Q: What chemical problem does this site on the PTS sugar transporter from Arcanobacterium pose for a nanobody?

A: It mixes greasy helix surfaces, exposed backbone and charged side chains, so a binder must cover nonpolar patches while satisfying the polar groups beside them. All structures and outcomes here come from comparing computed models, not from measurement.

Q: The target sequence is: MRITEEVAAERPHLQAEEVVAACGGITNIRRIDGSISRITLFLFDMTLVDVLRLRQMGIYSVVIQKESVQLIIGPEAETLLYKIAEKFGNPEEKF

The starting nanobody, numbered sequentially along its chain, is: EVQLVESGGGVVQPGGSLRLSCVASRITVSSYMMAWYRQTPGNQRDWLATIISERFIIYADSVKGRFTVSRDNAKNTVYLQMNSLRPEDTALYYCRDWAGGYWGQGTLVTVSS

The two are predicted to dock like this:
Amino acid sequence: MRITEEVAAERPHLQAEEVVAACGGITNIRRIDGSISRITLFLFDMTLVDVLRLRQMGIYSVVIQKESVQLIIGPEAETLLYKIAEKFGNPEEKF
Amino acid sequence: EVQLVESGGGVVQPGGSLRLSCVASRITVSSYMMAWYRQTPGNQRDWLATIISERFIIYADSVKGRFTVSRDNAKNTVYLQMNSLRPEDTALYYCRDWAGGYWGQGTLVTVSS
């Protein structure tokens, strides 16, 4: 039996809540864009970005721009974006 | 000051359709996460849908498959297409920029035979 299909599909390493917290919390996020290999979080306050925490989660590269942080995640980027959308898409869960 | 103005509400029979509009000023709708809510008397506002990114729109289970969110950037407008309407969809409908704290007057939808 091949065990990789079931395990890989169910266990992305990145937790949406922790990524959002490392970017200053959901209230610090103005919008999010995504591509196949990266997500970009546009932020109100860039000083709240905790780059060390993001790297400790295993994010391959963190790119700091003027009003955004780009997370170069690889093929799991769309899954993370979906999880952020699902967890935080209802504004009642902002905090 | 951000201003969001909802319109397109009305009276419709069960099974009918309506399209609501949300026209924004002082923000560009494509630059923010935008959301739709509704409220019935005596209840909290219920979240319905959010445009998270260009490719991701998420819906509450109660409206999934019946409601569709879209936007027209040239008109700075977000839409809520409501199909297969039911009496329980009767409510005051609001749009909101996701991060904002302001609620407009909303637009009333009444579904009754």

How would you classify G101R in CDR3: affinity-enhancing, affinity-reducing or neutral?

A: Affinity-enhancing, as predicted. Glycine makes no lasting contact, whereas arginine lies against target F44, probably giving that ring useful cover. Binder F56 also picks up target Y82. This becomes the working design.

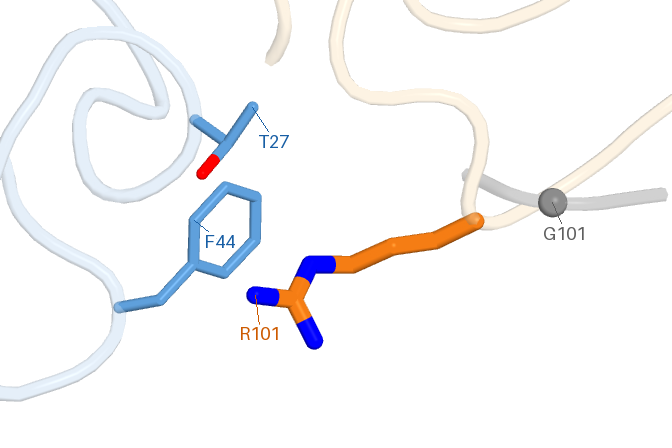
G101R near target T27 and F44, with the old binder overlaid on the new pose, the old residue gray, the new orange and the target blue. Throughout, dashed lines are the polar contacts of just the one model drawn; the text counts only contacts that most of the models share.

Q: Does Y32R+R55Y+F56Y show enhanced affinity over the working design?

A: No, predicted affinity is greatly diminished, and no reliable pose emerges. In the working design, Y32 in CDR1 rests on target R30 and F44. In CDR2, R55 bonds to target E78 and the G34 backbone, while F56 covers target L81 and Y82. Losing a salt bridge and bringing positive charge near target R30 could both hurt.

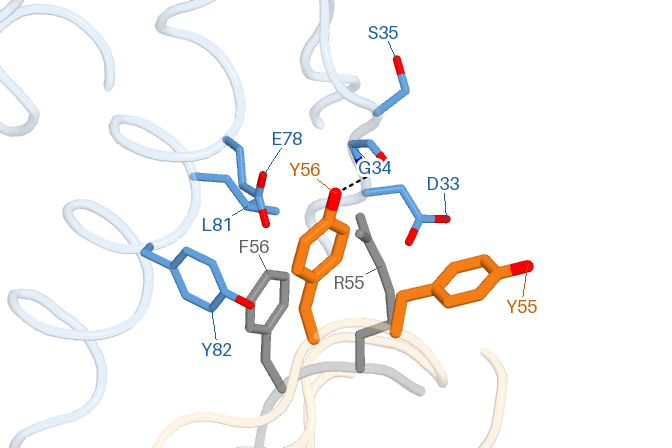
F56Y and R55Y near target G34, E78, L81 and Y82.

Q: Is S31E+F56S+W98N bad news for binding?

A: No, the prediction is neutral, so the working design stays. E31 in CDR1 adds a salt bridge to target R30. However, S56 gives up target L81 and Y82, and N98 in CDR3 only grazes target I26, F88 and P91, which tryptophan covers. Gains and losses may cancel.

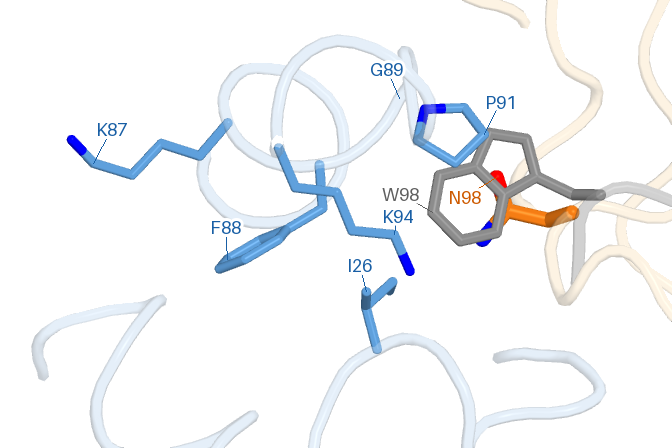
W98N near target I26, F88, G89 and P91.

Q: How does S30Y+I52Y+I58H classify?

A: Strongly affinity-reducing in the model, with no dependable pose. Beforehand, I52 in CDR2 nestles against target I32, A85 and F88, while binder S30 and I58 only brush the surface. The larger rings may not fit, but no single replacement can be blamed.

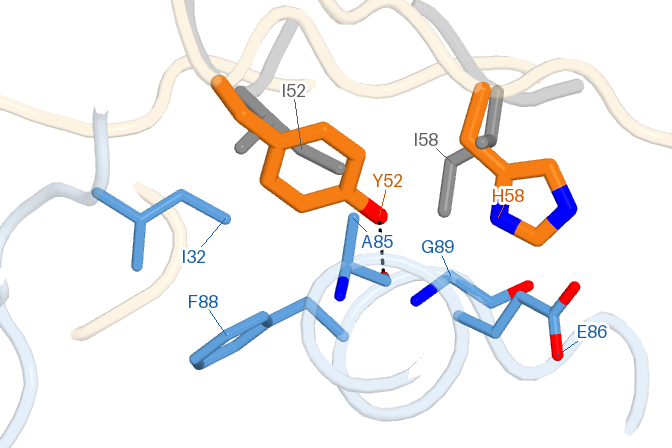
I52Y and I58H near target I32, A85, F88 and G89.

Q: Does S30T+Y32F+R101K enhance affinity?

A: No, it is predicted to diminish. Binder T30 grazes target R31 as serine does, and F32 keeps tyrosine's contacts with target R30 and F44. The visible difference is that K101 loses target F44. Arginine's flat tip may suit the ring better, though this round does not isolate that.

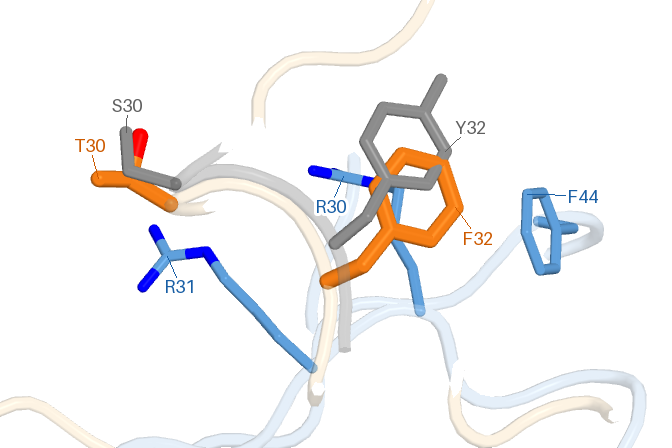
Y32F and S30T near target R30, R31 and F44.

Q: Does T50W in CDR2 spell trouble?

A: Yes, modelled binding suffers. Threonine hydrogen-bonds to the backbone of target F88. Tryptophan trades that bond for contact with target A85, F88 and G89, and framework W47 loses target P91. Extra bulk seems a poor substitute for a small polar group here.

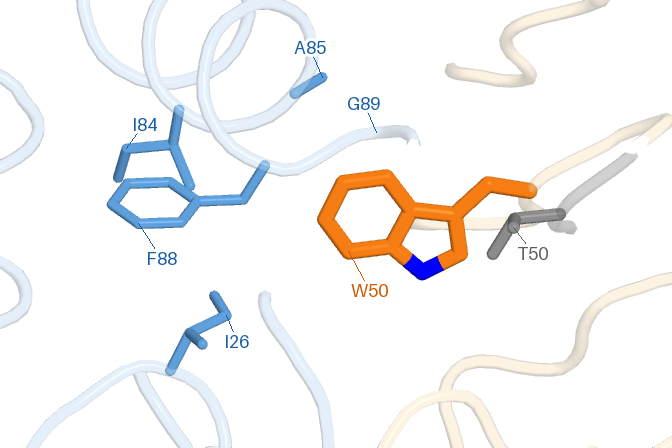
T50W near target A85, F88 and G89.

Q: Which class does Y32V fall into?

A: Affinity-reducing, by prediction. Tyrosine spans target R30 and F44, but valine merely skims target R30 and R31. Binder M33 also loses its backbone bond to target R30, and binder A99 and R101 both lose F44. The ring appears to support neighbouring contacts in two loops.

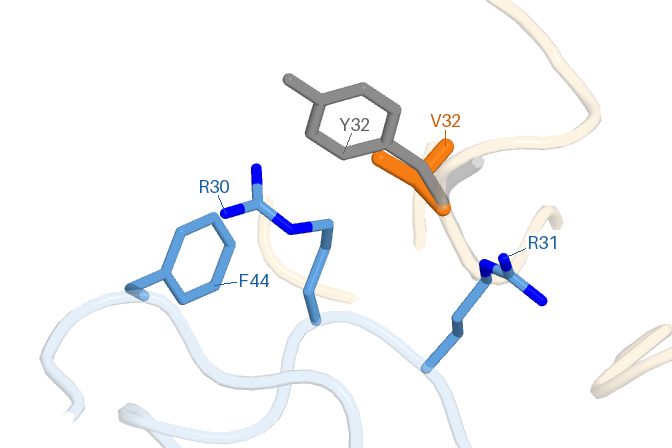
Y32V near target R30, R31 and F44.

Q: Is affinity any higher with M33H+I52W+R96F?

A: No, it is expected to be much lower, and the pose is unresolved. In the working design, M33 in CDR1 lies among target I29, R30, R31 and F88, I52 fits beside it, and R96 in CDR3 touches target P91. Rigid rings may crowd this closely fitted region.

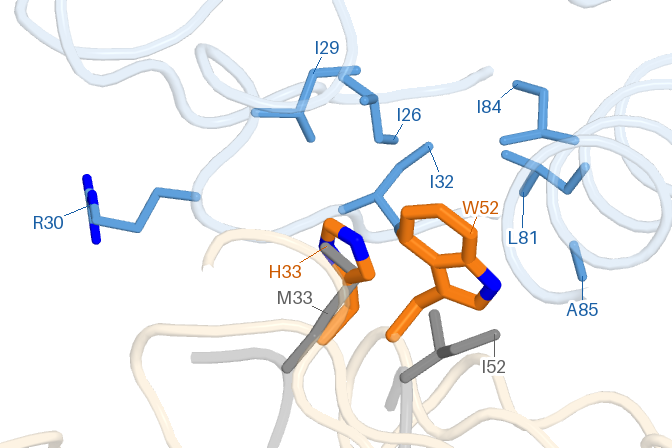
M33H and I52W near target I29, R30, I32 and A85.

Q: Is T50S+S53Y+R101L bad for binding?

A: Yes, predicted binding suffers badly, with no trustworthy pose. The replacements alter binder T50, which bonds to the target F88 backbone, S53 in CDR2, which just reaches target I32, and R101, which covers target F44. Without a pose, the cause stays open.

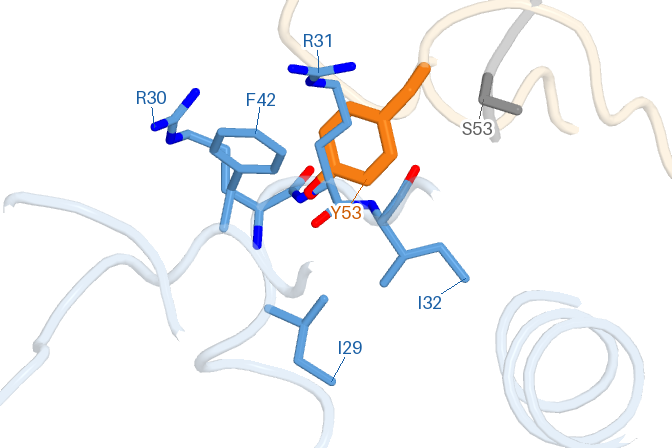
S53Y near target R31, I32 and F42, with the variant overlaid on the earlier design's pose.

Q: How would you class S31E+F56I+I58T?

A: Affinity-enhancing in the prediction, and all are carried forward. Binder E31 keeps serine's backbone hydrogen bond and adds salt bridges to target R30 and R31. I56 still covers target L81 and Y82 and also reaches A85, while T58 stays as lightly engaged as isoleucine. Charge pairing plausibly helps, this time with the greasy contacts preserved.

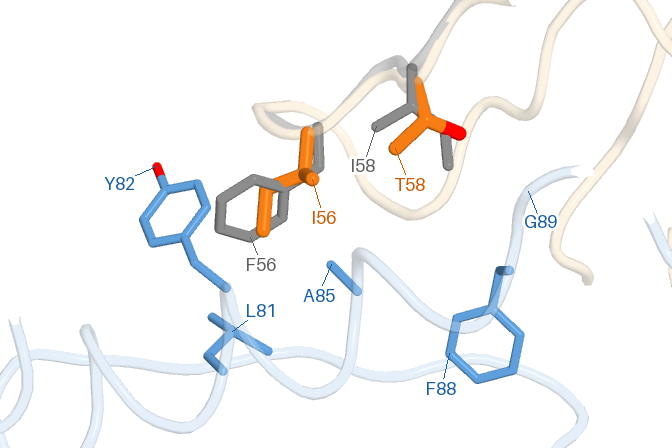
F56I and I58T near target L81, Y82, A85 and G89.

Q: Does T28D+M33I improve on the working design?

A: Yes, computed affinity is enhanced, and both join the working design. CDR1 position 28 has no persistent contact before or after. Binder I33 keeps the backbone bond to target R30 and leans on target R31 and I32, giving up I29 and F88. Binder W98 gains target I29 and T58 settles on target A85, though I52 loses some contacts. The branched side chain may seat the nanobody better, but the aspartate could also contribute.

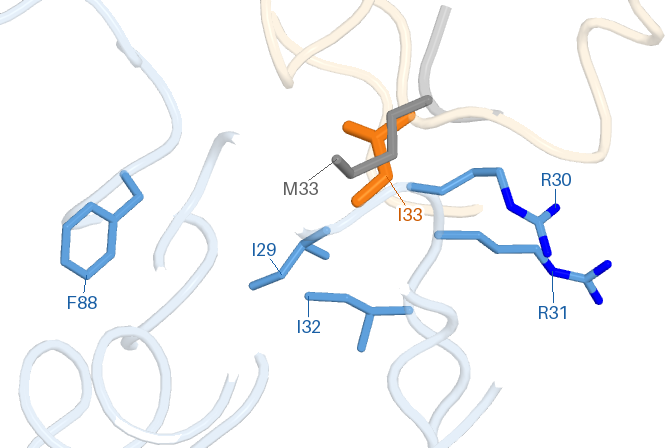
M33I near target I29, R30, R31, I32 and F88.

Q: Does Y32F+I33V+R101L hurt?

A: Yes, predicted binding drops sharply. F32 keeps the ring's contacts, but the shorter V33 loses its hold on target R31 and I32. L101 still covers target F44, yet cannot make the hydrogen bond that arginine now forms with the target T27 backbone. These conservative-looking losses may add up.

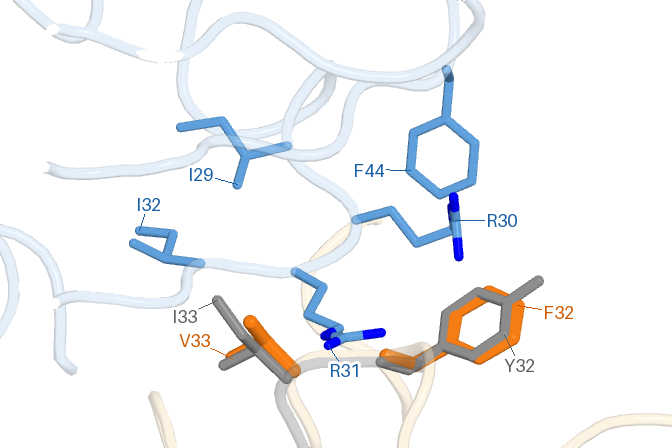
I33V and Y32F near target R30, R31, I32 and F44.

Q: Is E31L+I33M enhancing, reducing or neutral?

A: Strongly affinity-reducing, as modelled. Leucine keeps the backbone bond but forfeits the salt bridges to target R30 and R31. Methionine resumes its earlier contacts, while binder W98 loses target I29 and I32. The missing charge is a likely cause, though the return to methionine may share the blame.

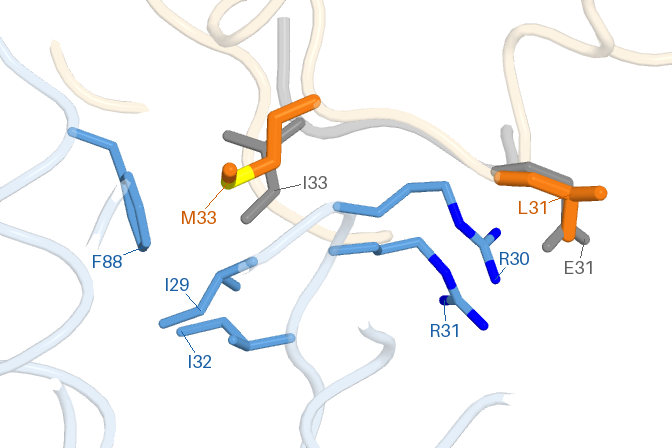
I33M and E31L near target I29, R30, R31 and F88.

Q: Does S30E+A99E raise affinity?

A: No, it is greatly diminished in the prediction. Binder E30 gains a backbone hydrogen bond to target R31, but no salt bridge. Alanine at CDR3 position 99 sits against target T27 and F44, and glutamate keeps only T27. A long, charged side chain probably suits that partly greasy spot poorly.

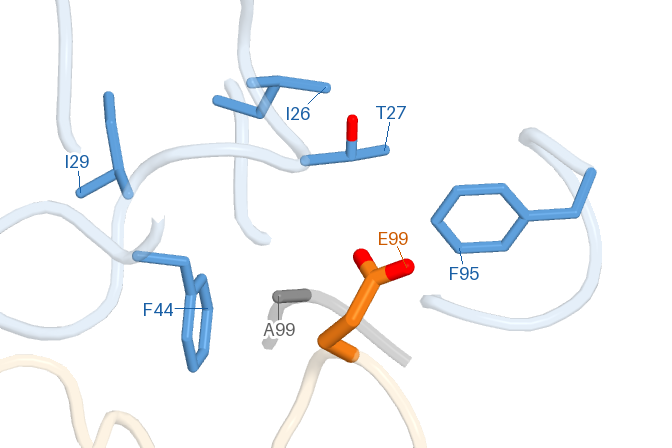
A99E near target I26, T27, I29 and F44.

Q: Is S30R+T50V+A99S bad news?

A: Yes, binding is expected to suffer. Binder R30 only grazes target R31, and S99 keeps alanine's contacts. V50 touches target F88 but lacks the hydroxyl for threonine's hydrogen bond, now made to the target G89 backbone. That loss may matter, as may extra positive charge near the target's arginines.

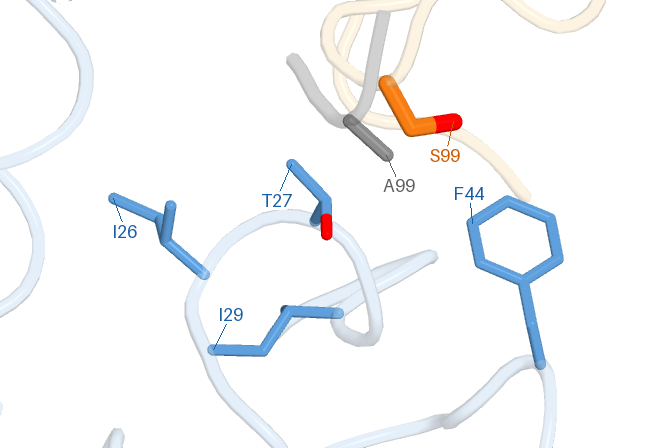
A99S near target I26, T27, I29 and F44.

Q: How does E31P+Y32F classify?

A: Strongly affinity-reducing by prediction, with no credible pose. Proline removes the charge that pairs with target R30 and R31, and it constrains a backbone that hydrogen-bonds to the target. Phenylalanine keeps tyrosine's contacts in other rounds, so proline is the likelier cause.

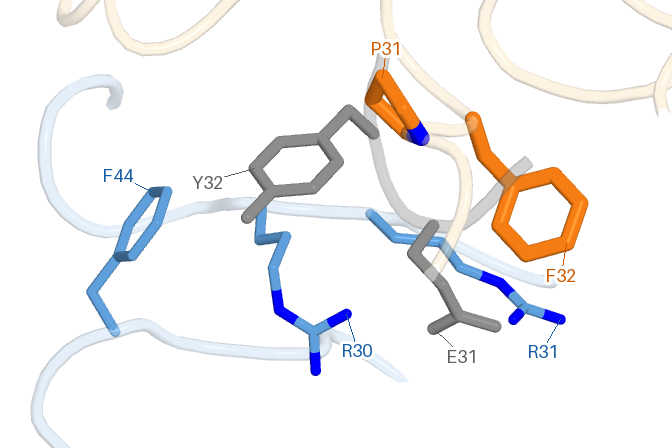
Y32F and E31P near target R30, R31 and F44, with the variant overlaid on the earlier design's pose.

Q: Does E31R show enhanced affinity?

A: No, predicted affinity is greatly diminished. The backbone bond survives and a salt bridge to target E67 appears, but the bridges to target R30 and R31 vanish, and like charge now sits beside target R30. This lone replacement is the clearest sign that binder position 31 prefers negative charge to positive.

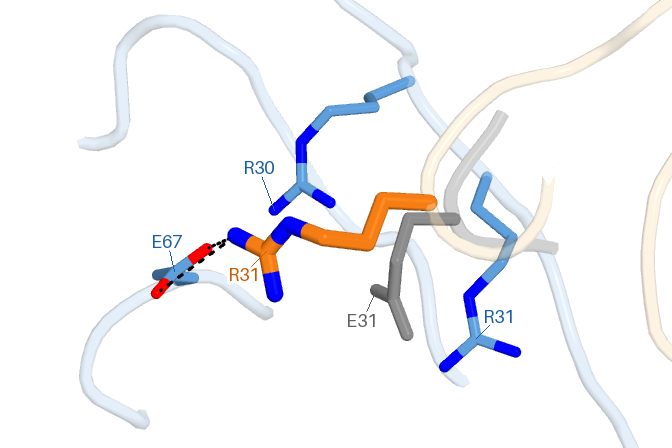
E31R near target R30, R31 and E67.

Q: Which design comes out best overall?

A: The one carrying T28D+S31E+M33I+F56I+I58T+G101R. It is predicted to bind far better than the start, with a confidently modelled interface.

Its sequence is: EVQLVESGGGVVQPGGSLRLSCVASRIDVSEYIMAWYRQTPGNQRDWLATIISERIITYADSVKGRFTVSRDNAKNTVYLQMNSLRPEDTALYYCRDWAGRYWGQGTLVTVSS

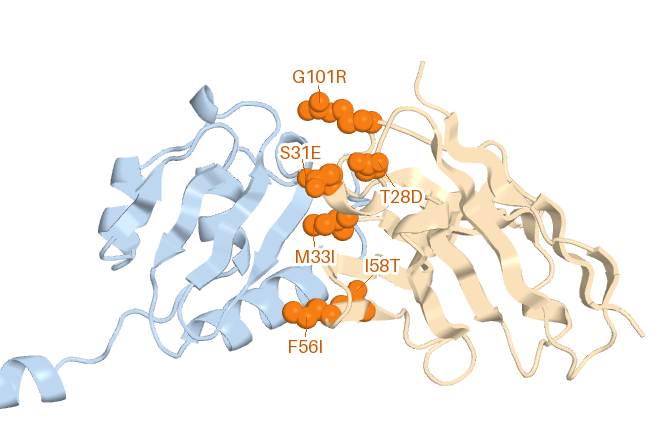
The final complex, with the target pale blue, the binder pale orange and side chains that differ from the start as orange spheres.

Q: What does this target want from a binder?

A: In CDR1, the predictions favor glutamate at 31 facing target R30 and R31, tyrosine at 32 spanning target R30 and F44, and isoleucine at 33, whose backbone bonds to the target strand. In CDR2, they favor threonine at 50 for the backbone around target G89, and isoleucines at 52 and 56 against the helix bearing L81, Y82 and A85. In CDR3, they favor alanine at 99 and arginine at 101 beside target T27 and F44.

Binder W98 covers target I26, I29, I32, F88 and P91, although its importance is never isolated. Binder Y37 and W47 cover the target's G89 to E92 loop, and binder R45 and R96 pair with target E92.

The predictions disfavor positive charge at binder position 31, valine at 32 and tryptophan at 50. Less certainly, since these come in combinations, they also argue against uncharged replacements for E31, large rings at 52, glutamate at 99 and giving up arginine at 101.